# Designing a nanobody against a NifU family protein

The target is a NifU family protein from Actinomycetota.

Target sequence: MLDEATIVLALDEVRSLVQADGGDMELVGLDADSVRLRLVLEGASCEECVMPRDFLEQIALDVLKRNVPGVAAVSIDDPREHPGYVPSEH

Starting nanobody, numbered sequentially along its chain: EVQLVESGGGLVQPGGSLTLSCAASGFIFSIAVIAWYRQAPGKKRELVAGVSSRDRTYYMDSVKGRFTISRDNAKNSVYLQMNSLRAEDTAVYYCAASDWLRGGEPYWGQGTLVTVSS

Computed backbone of the complex, before any changes:
């Protein structure tokens, strides 16, 4: 059984990776052994510079497994992969 | 066509050092996230280190402090400096590249073998 408060604390390390580019990461939900996150790009200075979803998922899983026994999977909702996404351009 | 060519693998003694290189072509290197992965026999492929298009680096805990990833956009190349090598670092090392223009699916190189043995 995953504890939300512990997951949120452990996510601080993952959040700081994307916060360096002006983005953020939010907890969306928990399942039995899975953590669902959302990548927030609203504040990012270069949305395309933020690491791809697959890379971020592997980092997040590594961080969460280290800090929270029982985490087996992480999924990230990445708005860059949504239909109609338009990259920032000048 | 996209190509990633790894080089620099070999046999090295414990405590030794190697530098791996990854030469890339066929895509816009300057906006790509580049990573090194490794796969030991009978194990899942695992991320080792990555570098973003803005030179931000990430290392898995197992290699932090011993390995250094870097990129040279002028040469379309990424390097992995591996120091203080241990037997558990023995694996085939793969270079992978990903960018948002292509939906984030990585391109993979063919791999270079690193063997750490006395």

All structures and binding outcomes here come from computation, and none has been measured.

## Mutant 1

The starting design is our first parent, and the model cannot place it reliably on the target, so its residues have no dependable contacts. What happens if the binder's CDR1 becomes more polar, through Ile31Thr?

Result: Predicted binding is about the same, and the parent stays. The mutant has no settled position either.

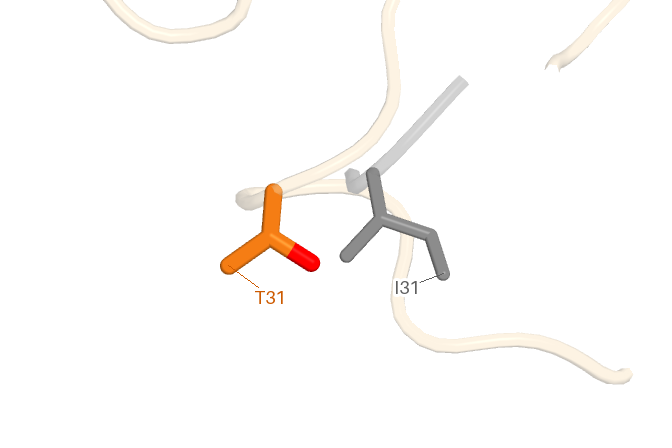
Ile31Thr, with the old side chain gray and the new one orange; target residues, blue in other close-ups, are too distant to appear. Each close-up shows one of several predicted models, with close polar atoms joined by dashes; the discussion ignores those that don't recur across predictions.

## Mutant 2

Ile34Phe + Arg54Val enlarges a CDR1 side chain and removes a CDR2 charge, neither with a known partner. Does a more hydrophobic binder do better?

Result: The pair is predicted to impair binding and is dropped. With the binder still unplaced, no contact explains why.

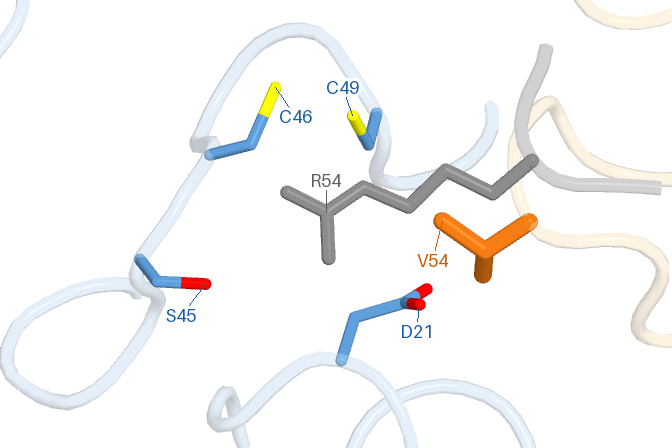
Arg54Val, with target Asp21, Ser45, Cys46 and Cys49.

## Mutant 3

Suppose binder position 54 keeps its charge while a nearby CDR2 ring becomes an acid. How does Arg54Lys + Tyr58Glu fare?

Result: It scores below the parent and finds no reliable position. Tyr58Glu is the bigger chemical change, but either swap could be responsible.

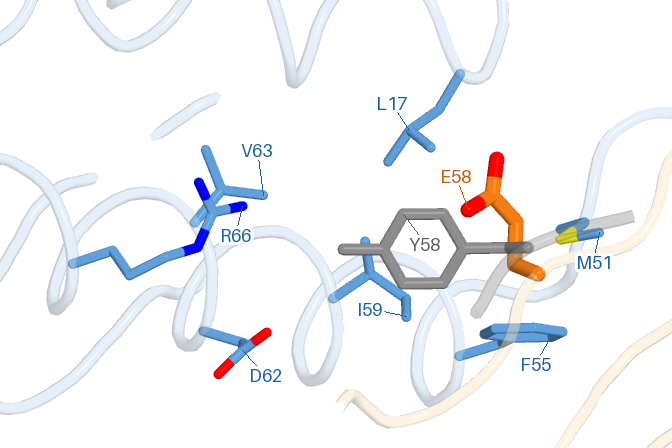
Tyr58Glu, with target residues including Leu17, Phe55, Asp62 and Arg66.

## Mutant 4

Gly103, in the binder's CDR3, has no side chain and no established contact. What does Gly103Arg bring?

Result: There is no appreciable change in predicted binding, and the swap is not kept. Arg103 grazes target Glu81. The charges are complementary, but the contact may be too glancing to matter.

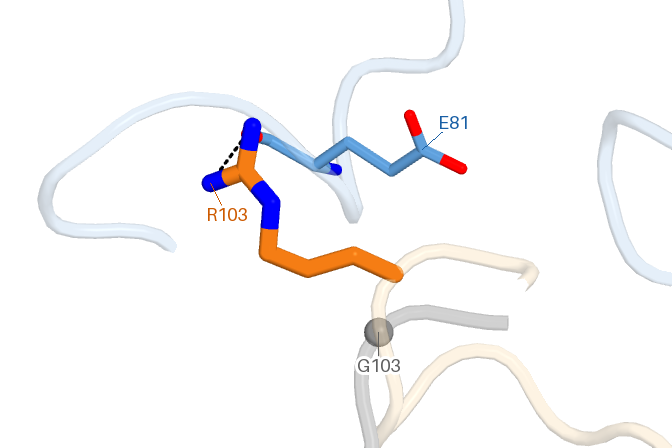
Gly103Arg, with target Glu81.

## Mutant 5

Val33Thr + Tyr58Pro puts a hydroxyl in CDR1 and a proline in CDR2 of the still unplaced parent. Which way does the prediction move?

Result: The mutant is predicted to bind more weakly, and its position remains uncertain. Proline can disrupt a strand, though its effect cannot be separated from the threonine's.

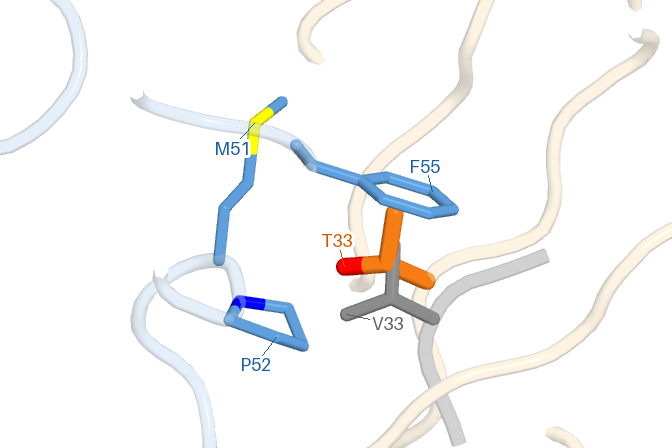
Val33Thr, with target Met51, Pro52 and Phe55.

## Mutant 6

Arg56Gly + Tyr58Arg effectively moves a positive charge along CDR2, at the cost of a ring. Neither old residue has a known partner. Is the trade worthwhile?

Result: By the model, this mutant is less likely to bind. No trustworthy interface emerges to supply a reason.

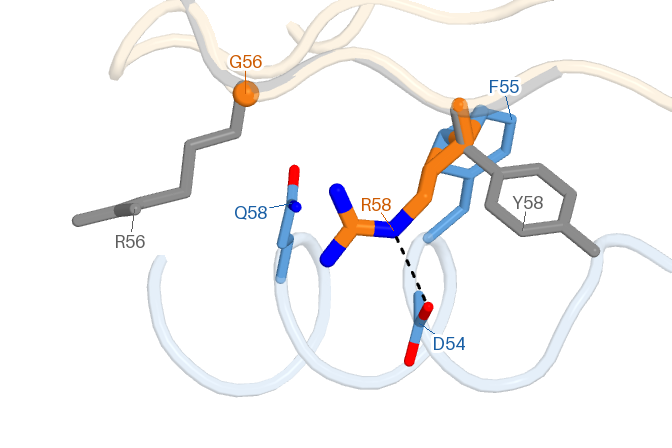
Arg56Gly + Tyr58Arg, with the old binder overlaid on the new pose beside target Asp54, Phe55 and Gln58.

## Mutant 7

Binder Ala35 in CDR1 and Ser53 in CDR2 are small and have no assigned contacts. What if both become aromatic, in Ala35Tyr + Ser53Trp?

Result: The mutant is predicted to bind worse. The rings may crowd their surroundings, but without a reliable complex that is a guess.

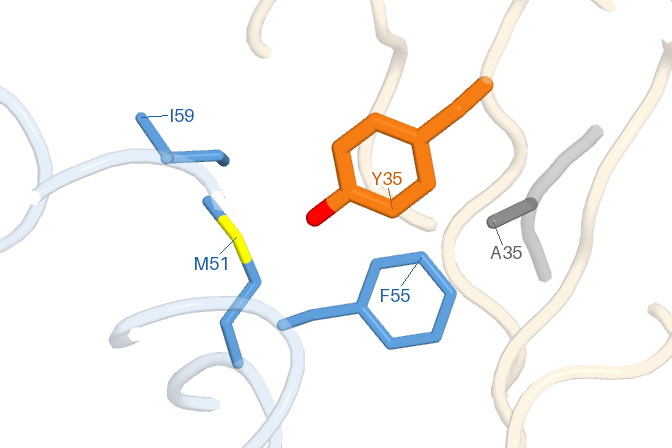
Ala35Tyr, with target Met51, Phe55 and Ile59.

## Mutant 8

In the same unplaced parent, Gly50Arg + Tyr58Ile adds a long, charged side chain to CDR2 and trades its ring for a branched hydrocarbon. What would you expect?

Result: It scores below the parent, again without a settled position. Every mutant replacing binder Tyr58 has lost ground, which hints that the tyrosine matters, although each carries a second swap.

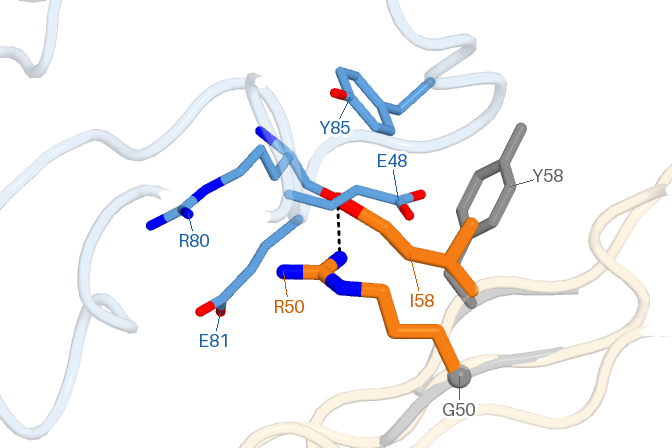
Gly50Arg + Tyr58Ile, with the old binder overlaid on the new pose beside target Glu48, Arg80, Glu81 and Tyr85.

## Mutant 9

The binder's bulky Trp100, in CDR3, has no established partner. Does shrinking it with Trp100Val make a difference?

Result: The mutant scores level with the parent, which stays. Val100 rests against target Glu48 and Arg80, but that packing alone apparently brings no advantage.

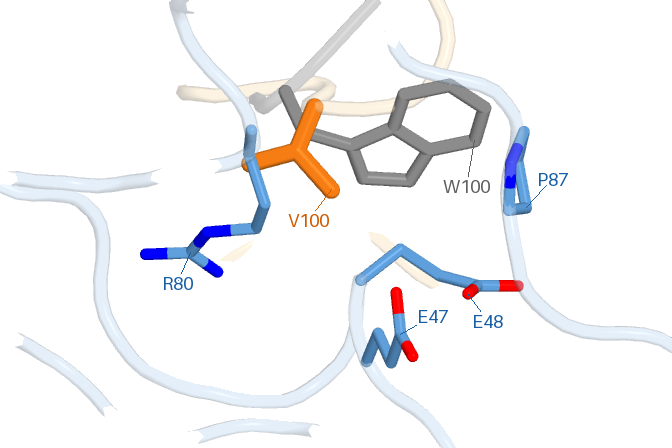
Trp100Val, with target Glu47, Glu48, Arg80 and Pro87.

## Mutant 10

Take the same tryptophan and its equally unplaced CDR3 neighbour. What comes of a smaller ring and an added charge, Trp100Tyr + Leu101Arg?

Result: This mutant is predicted to bind far more tightly and becomes the parent. Tyr100 hydrogen-bonds to target Glu48 and lies against Glu48, Arg80 and Tyr85, while binder Arg101 makes no lasting contact. Tyrosine plausibly suits this patch because it combines a flat packing surface with a hydroxyl, both of which valine lacks. Arg101 could also help against an acidic target, so neither swap gets sole credit.

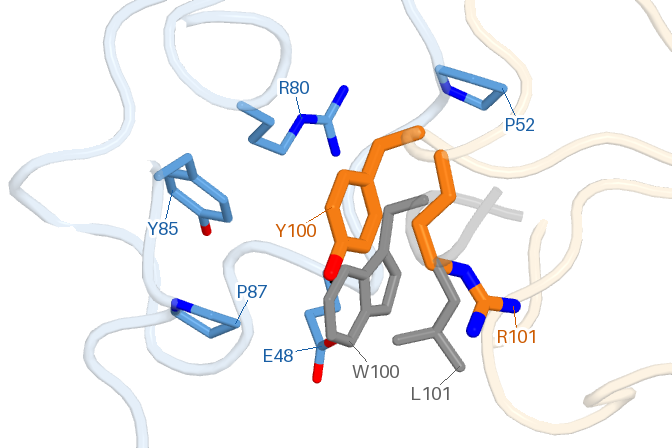
Trp100Tyr + Leu101Arg, with target residues including Glu48, Arg80 and Tyr85.

## Mutant 11

In the new parent, binder Ile31 leans on target Glu48, and binder Ser53 just brushes target Cys49. How does Ile31Thr + Ser53Ile compare?

Result: It is predicted to bind far worse. Ile53 does press against Cys49, and binder Ser98 gains contact with target Pro52. However, Thr31 has no steady partner, and binder Tyr37 loses its hydrogen bond to target Gln58. Lost packing at 31, added bulk at 53, or both may be to blame.

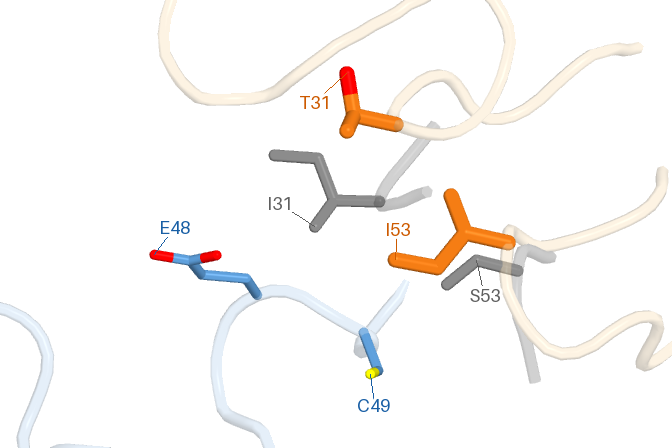
Ile31Thr + Ser53Ile, with target Glu48 and Cys49.

## Mutant 12

Now leave Ile31 alone and change only the serine that skims target Cys49. What does Ser53Arg do?

Result: The swap is predicted to impair binding severely. Arg53 lies against Cys49, binder Leu47 meets target Ile59, and binder Arg54 hydrogen-bonds to target Ser45. Yet binder Ile31 comes off target Glu48, and the bond from Tyr37 to target Gln58 breaks again. A large residue at 53 seems to shift how the binder sits.

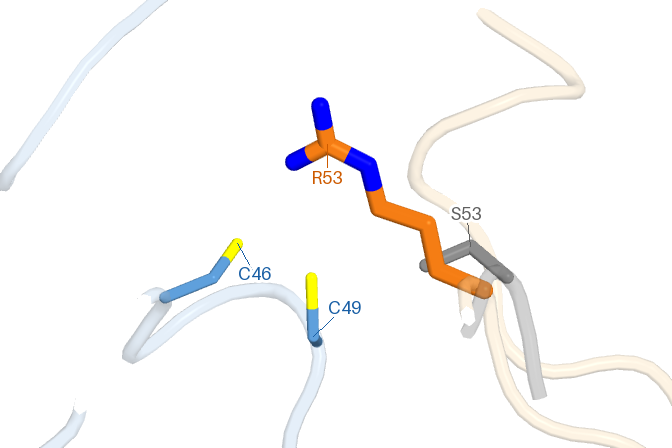
Ser53Arg, with target Cys46 and Cys49.

## Mutant 13

Pro106, in the binder's CDR3, makes only faint contact with target Asp54. Will Pro106Arg, placing a positive charge beside that acid, help or hurt?

Result: The mutant scores far below the parent. Arg106 forms the salt bridge and touches target Pro52. Binder Tyr37 switches its hydrogen bond from target Gln58 to Asp54, and binder Leu47 and Arg54 gain contacts with target Gln58 and Asp21, respectively. Meanwhile, binder Ile31 leaves target Glu48, and binder Ser52 leaves target Met51. This rearrangement, perhaps encouraged by losing proline's rigidity, appears to cost more than the salt bridge returns.

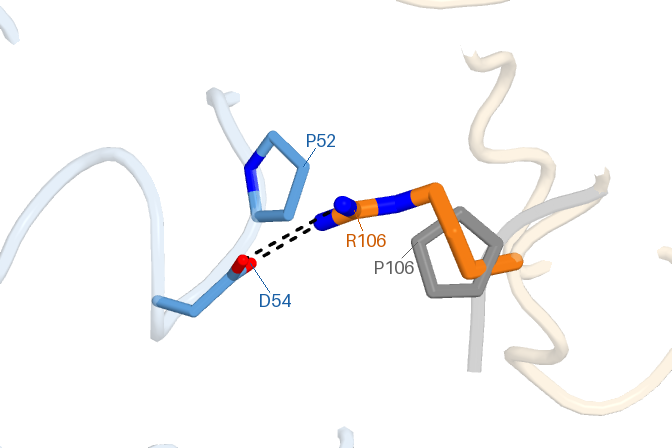
Pro106Arg, with the old binder overlaid on the new pose beside target Pro52 and Asp54.

## Mutant 14

Binder Ile28, in CDR1, has no consistent target contact, while Gly103 makes a backbone hydrogen bond to target Arg53. What follows from Ile28Thr + Gly103Lys?

Result: The pair is predicted to improve binding and is carried forward. Lys103 keeps the backbone bond and settles against target Glu81, while Thr28 still has no partner. Binder Leu47 meets target Gln58 as binder Tyr37 loses its bond there, and binder Lys64 eases away from the like charge of target Arg66.

Lysine beside an acid and reduced repulsion are both plausible reasons. Still, arginine at 103 made no difference in the starting design, and Thr28 may contribute indirectly.

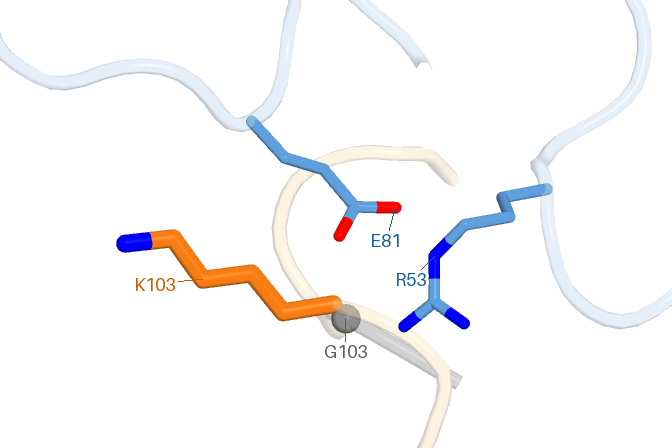
Gly103Lys, with target Arg53 and Glu81.

## Mutant 15

Binder Ser53 still only grazes target Cys49. Does Ser53Arg behave differently in this parent?

Result: It is again predicted to bind more weakly, so serine stays. Arg53 presses on Cys49 and binder Leu47 reaches target Ile59. Binder Arg101 forms a salt bridge with target Glu48, and binder Arg54 trades packing on target Asp21 for a salt bridge. But Ile31 once more loses target Glu48, suggesting that extra charge pairs do not make up for a disturbed fit.

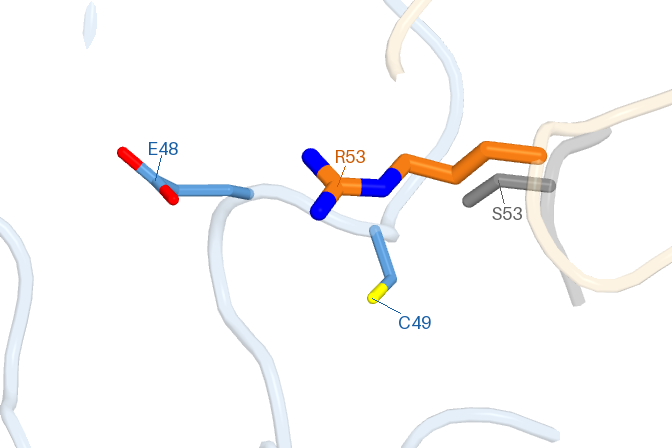
Ser53Arg, with target Glu48 and Cys49.

## Mutant 16

Binder Ile31 rests on target Glu48, and Ser98 in CDR3 hydrogen-bonds to target Asp54. Both partners are acids, so how does Ile31Lys + Ser98Arg fare?

Result: By the model, the mutant is far less likely to bind. Lys31 finds no stable partner, while Arg98 touches target Pro52 and pairs with target Glu81. Binder Tyr100 loses its hydrogen bond to target Glu48 and its contact with target Tyr85. Binder Lys103 loses its bond to target Arg53, and binder Asp61 nears the like charge of target Asp62. The long arginine may displace CDR3, though losing Ile31 could matter as much.

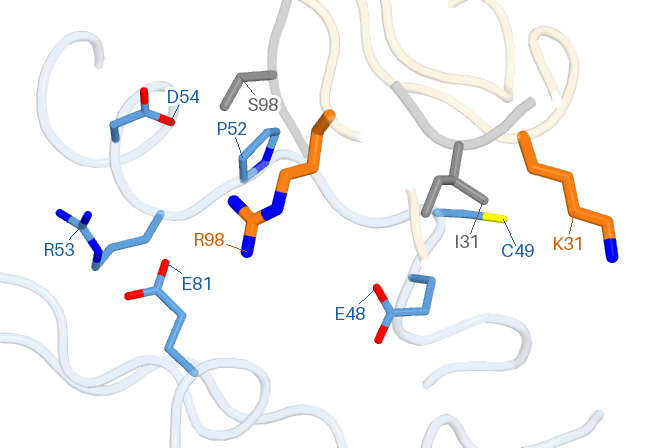
Ile31Lys + Ser98Arg, with target residues including Glu48, Pro52, Asp54 and Glu81.

## Mutant 17

Asp99, in the binder's CDR3, lightly touches target Pro52. Does removing its charge with Asp99Thr matter?

Result: The mutant is predicted to bind better and becomes the parent. Thr99 touches Pro52 just as lightly, so its own contact does not explain the gain. Elsewhere, binder Tyr37 regains its hydrogen bond to target Gln58 and takes over the packing there from Leu47, while binder Tyr58 meets target Phe55. Shedding a negative charge near an acidic surface may let the binder sit better.

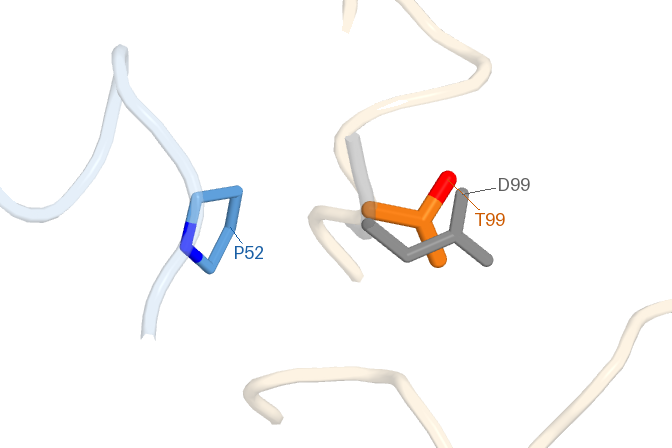
Asp99Thr, with target Pro52.

## The final design

The best design is mutant 17, carrying Ile28Thr + Asp99Thr + Trp100Tyr + Leu101Arg + Gly103Lys. It is predicted to bind far more tightly than the start, with a confidently modelled interface.

Final sequence: EVQLVESGGGLVQPGGSLTLSCAASGFTFSIAVIAWYRQAPGKKRELVAGVSSRDRTYYMDSVKGRFTISRDNAKNSVYLQMNSLRAEDTAVYYCAASTYRRKGEPYWGQGTLVTVSS

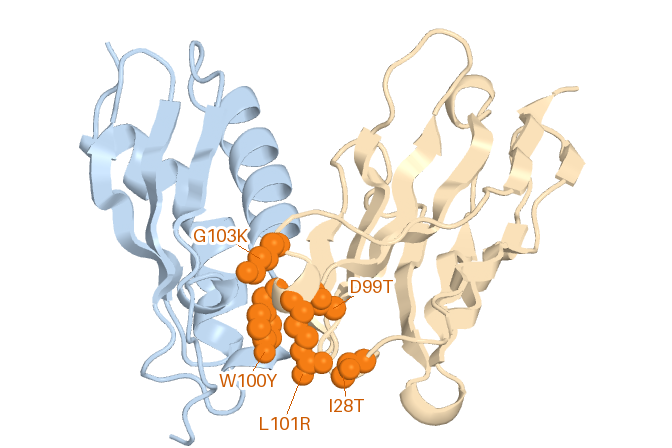
The final complex, with the target pale blue, the binder pale orange and the side chains that differ from the start as orange spheres.

## What does this target want from a binder?

In CDR3, the predictions favor a hydrogen-bonding ring at 100, where tyrosine meets target Glu48, Arg80 and Tyr85. Beside it they favor a small Ser98, bonded to target Asp54, and an uncharged Thr99. Binder Arg101 ends up paired with target Glu48, and Lys103 contacts target Arg53 and Glu81. Of the retained swaps, only Asp99Thr was tested alone.

The target's hydrophobic patch is covered by mostly nonpolar side chains. Binder Val33, Ala35 and Leu47 gather around target Phe55, while Val33 and Ser52 meet target Met51. Binder Tyr58 lies against target Leu17, Phe55, Ile59 and Val63 and hydrogen-bonds to Asp62 and Arg66, so a ring with a polar tip appears to suit here too. Around the patch, binder Tyr37 bonds to target Gln58, and binder Arg56, Asp61 and Lys64 form salt bridges with target Asp21, Arg66 and Glu13, respectively, although Lys64 is again close to the positive Arg66.

Finally, the predictions favor keeping binder Ile31 against target Glu48, a small residue at 53 and proline at 106. They disfavor every tested pair that replaces Tyr58, and they disfavor long, charged side chains that gain a salt bridge while breaking up the packing already in place.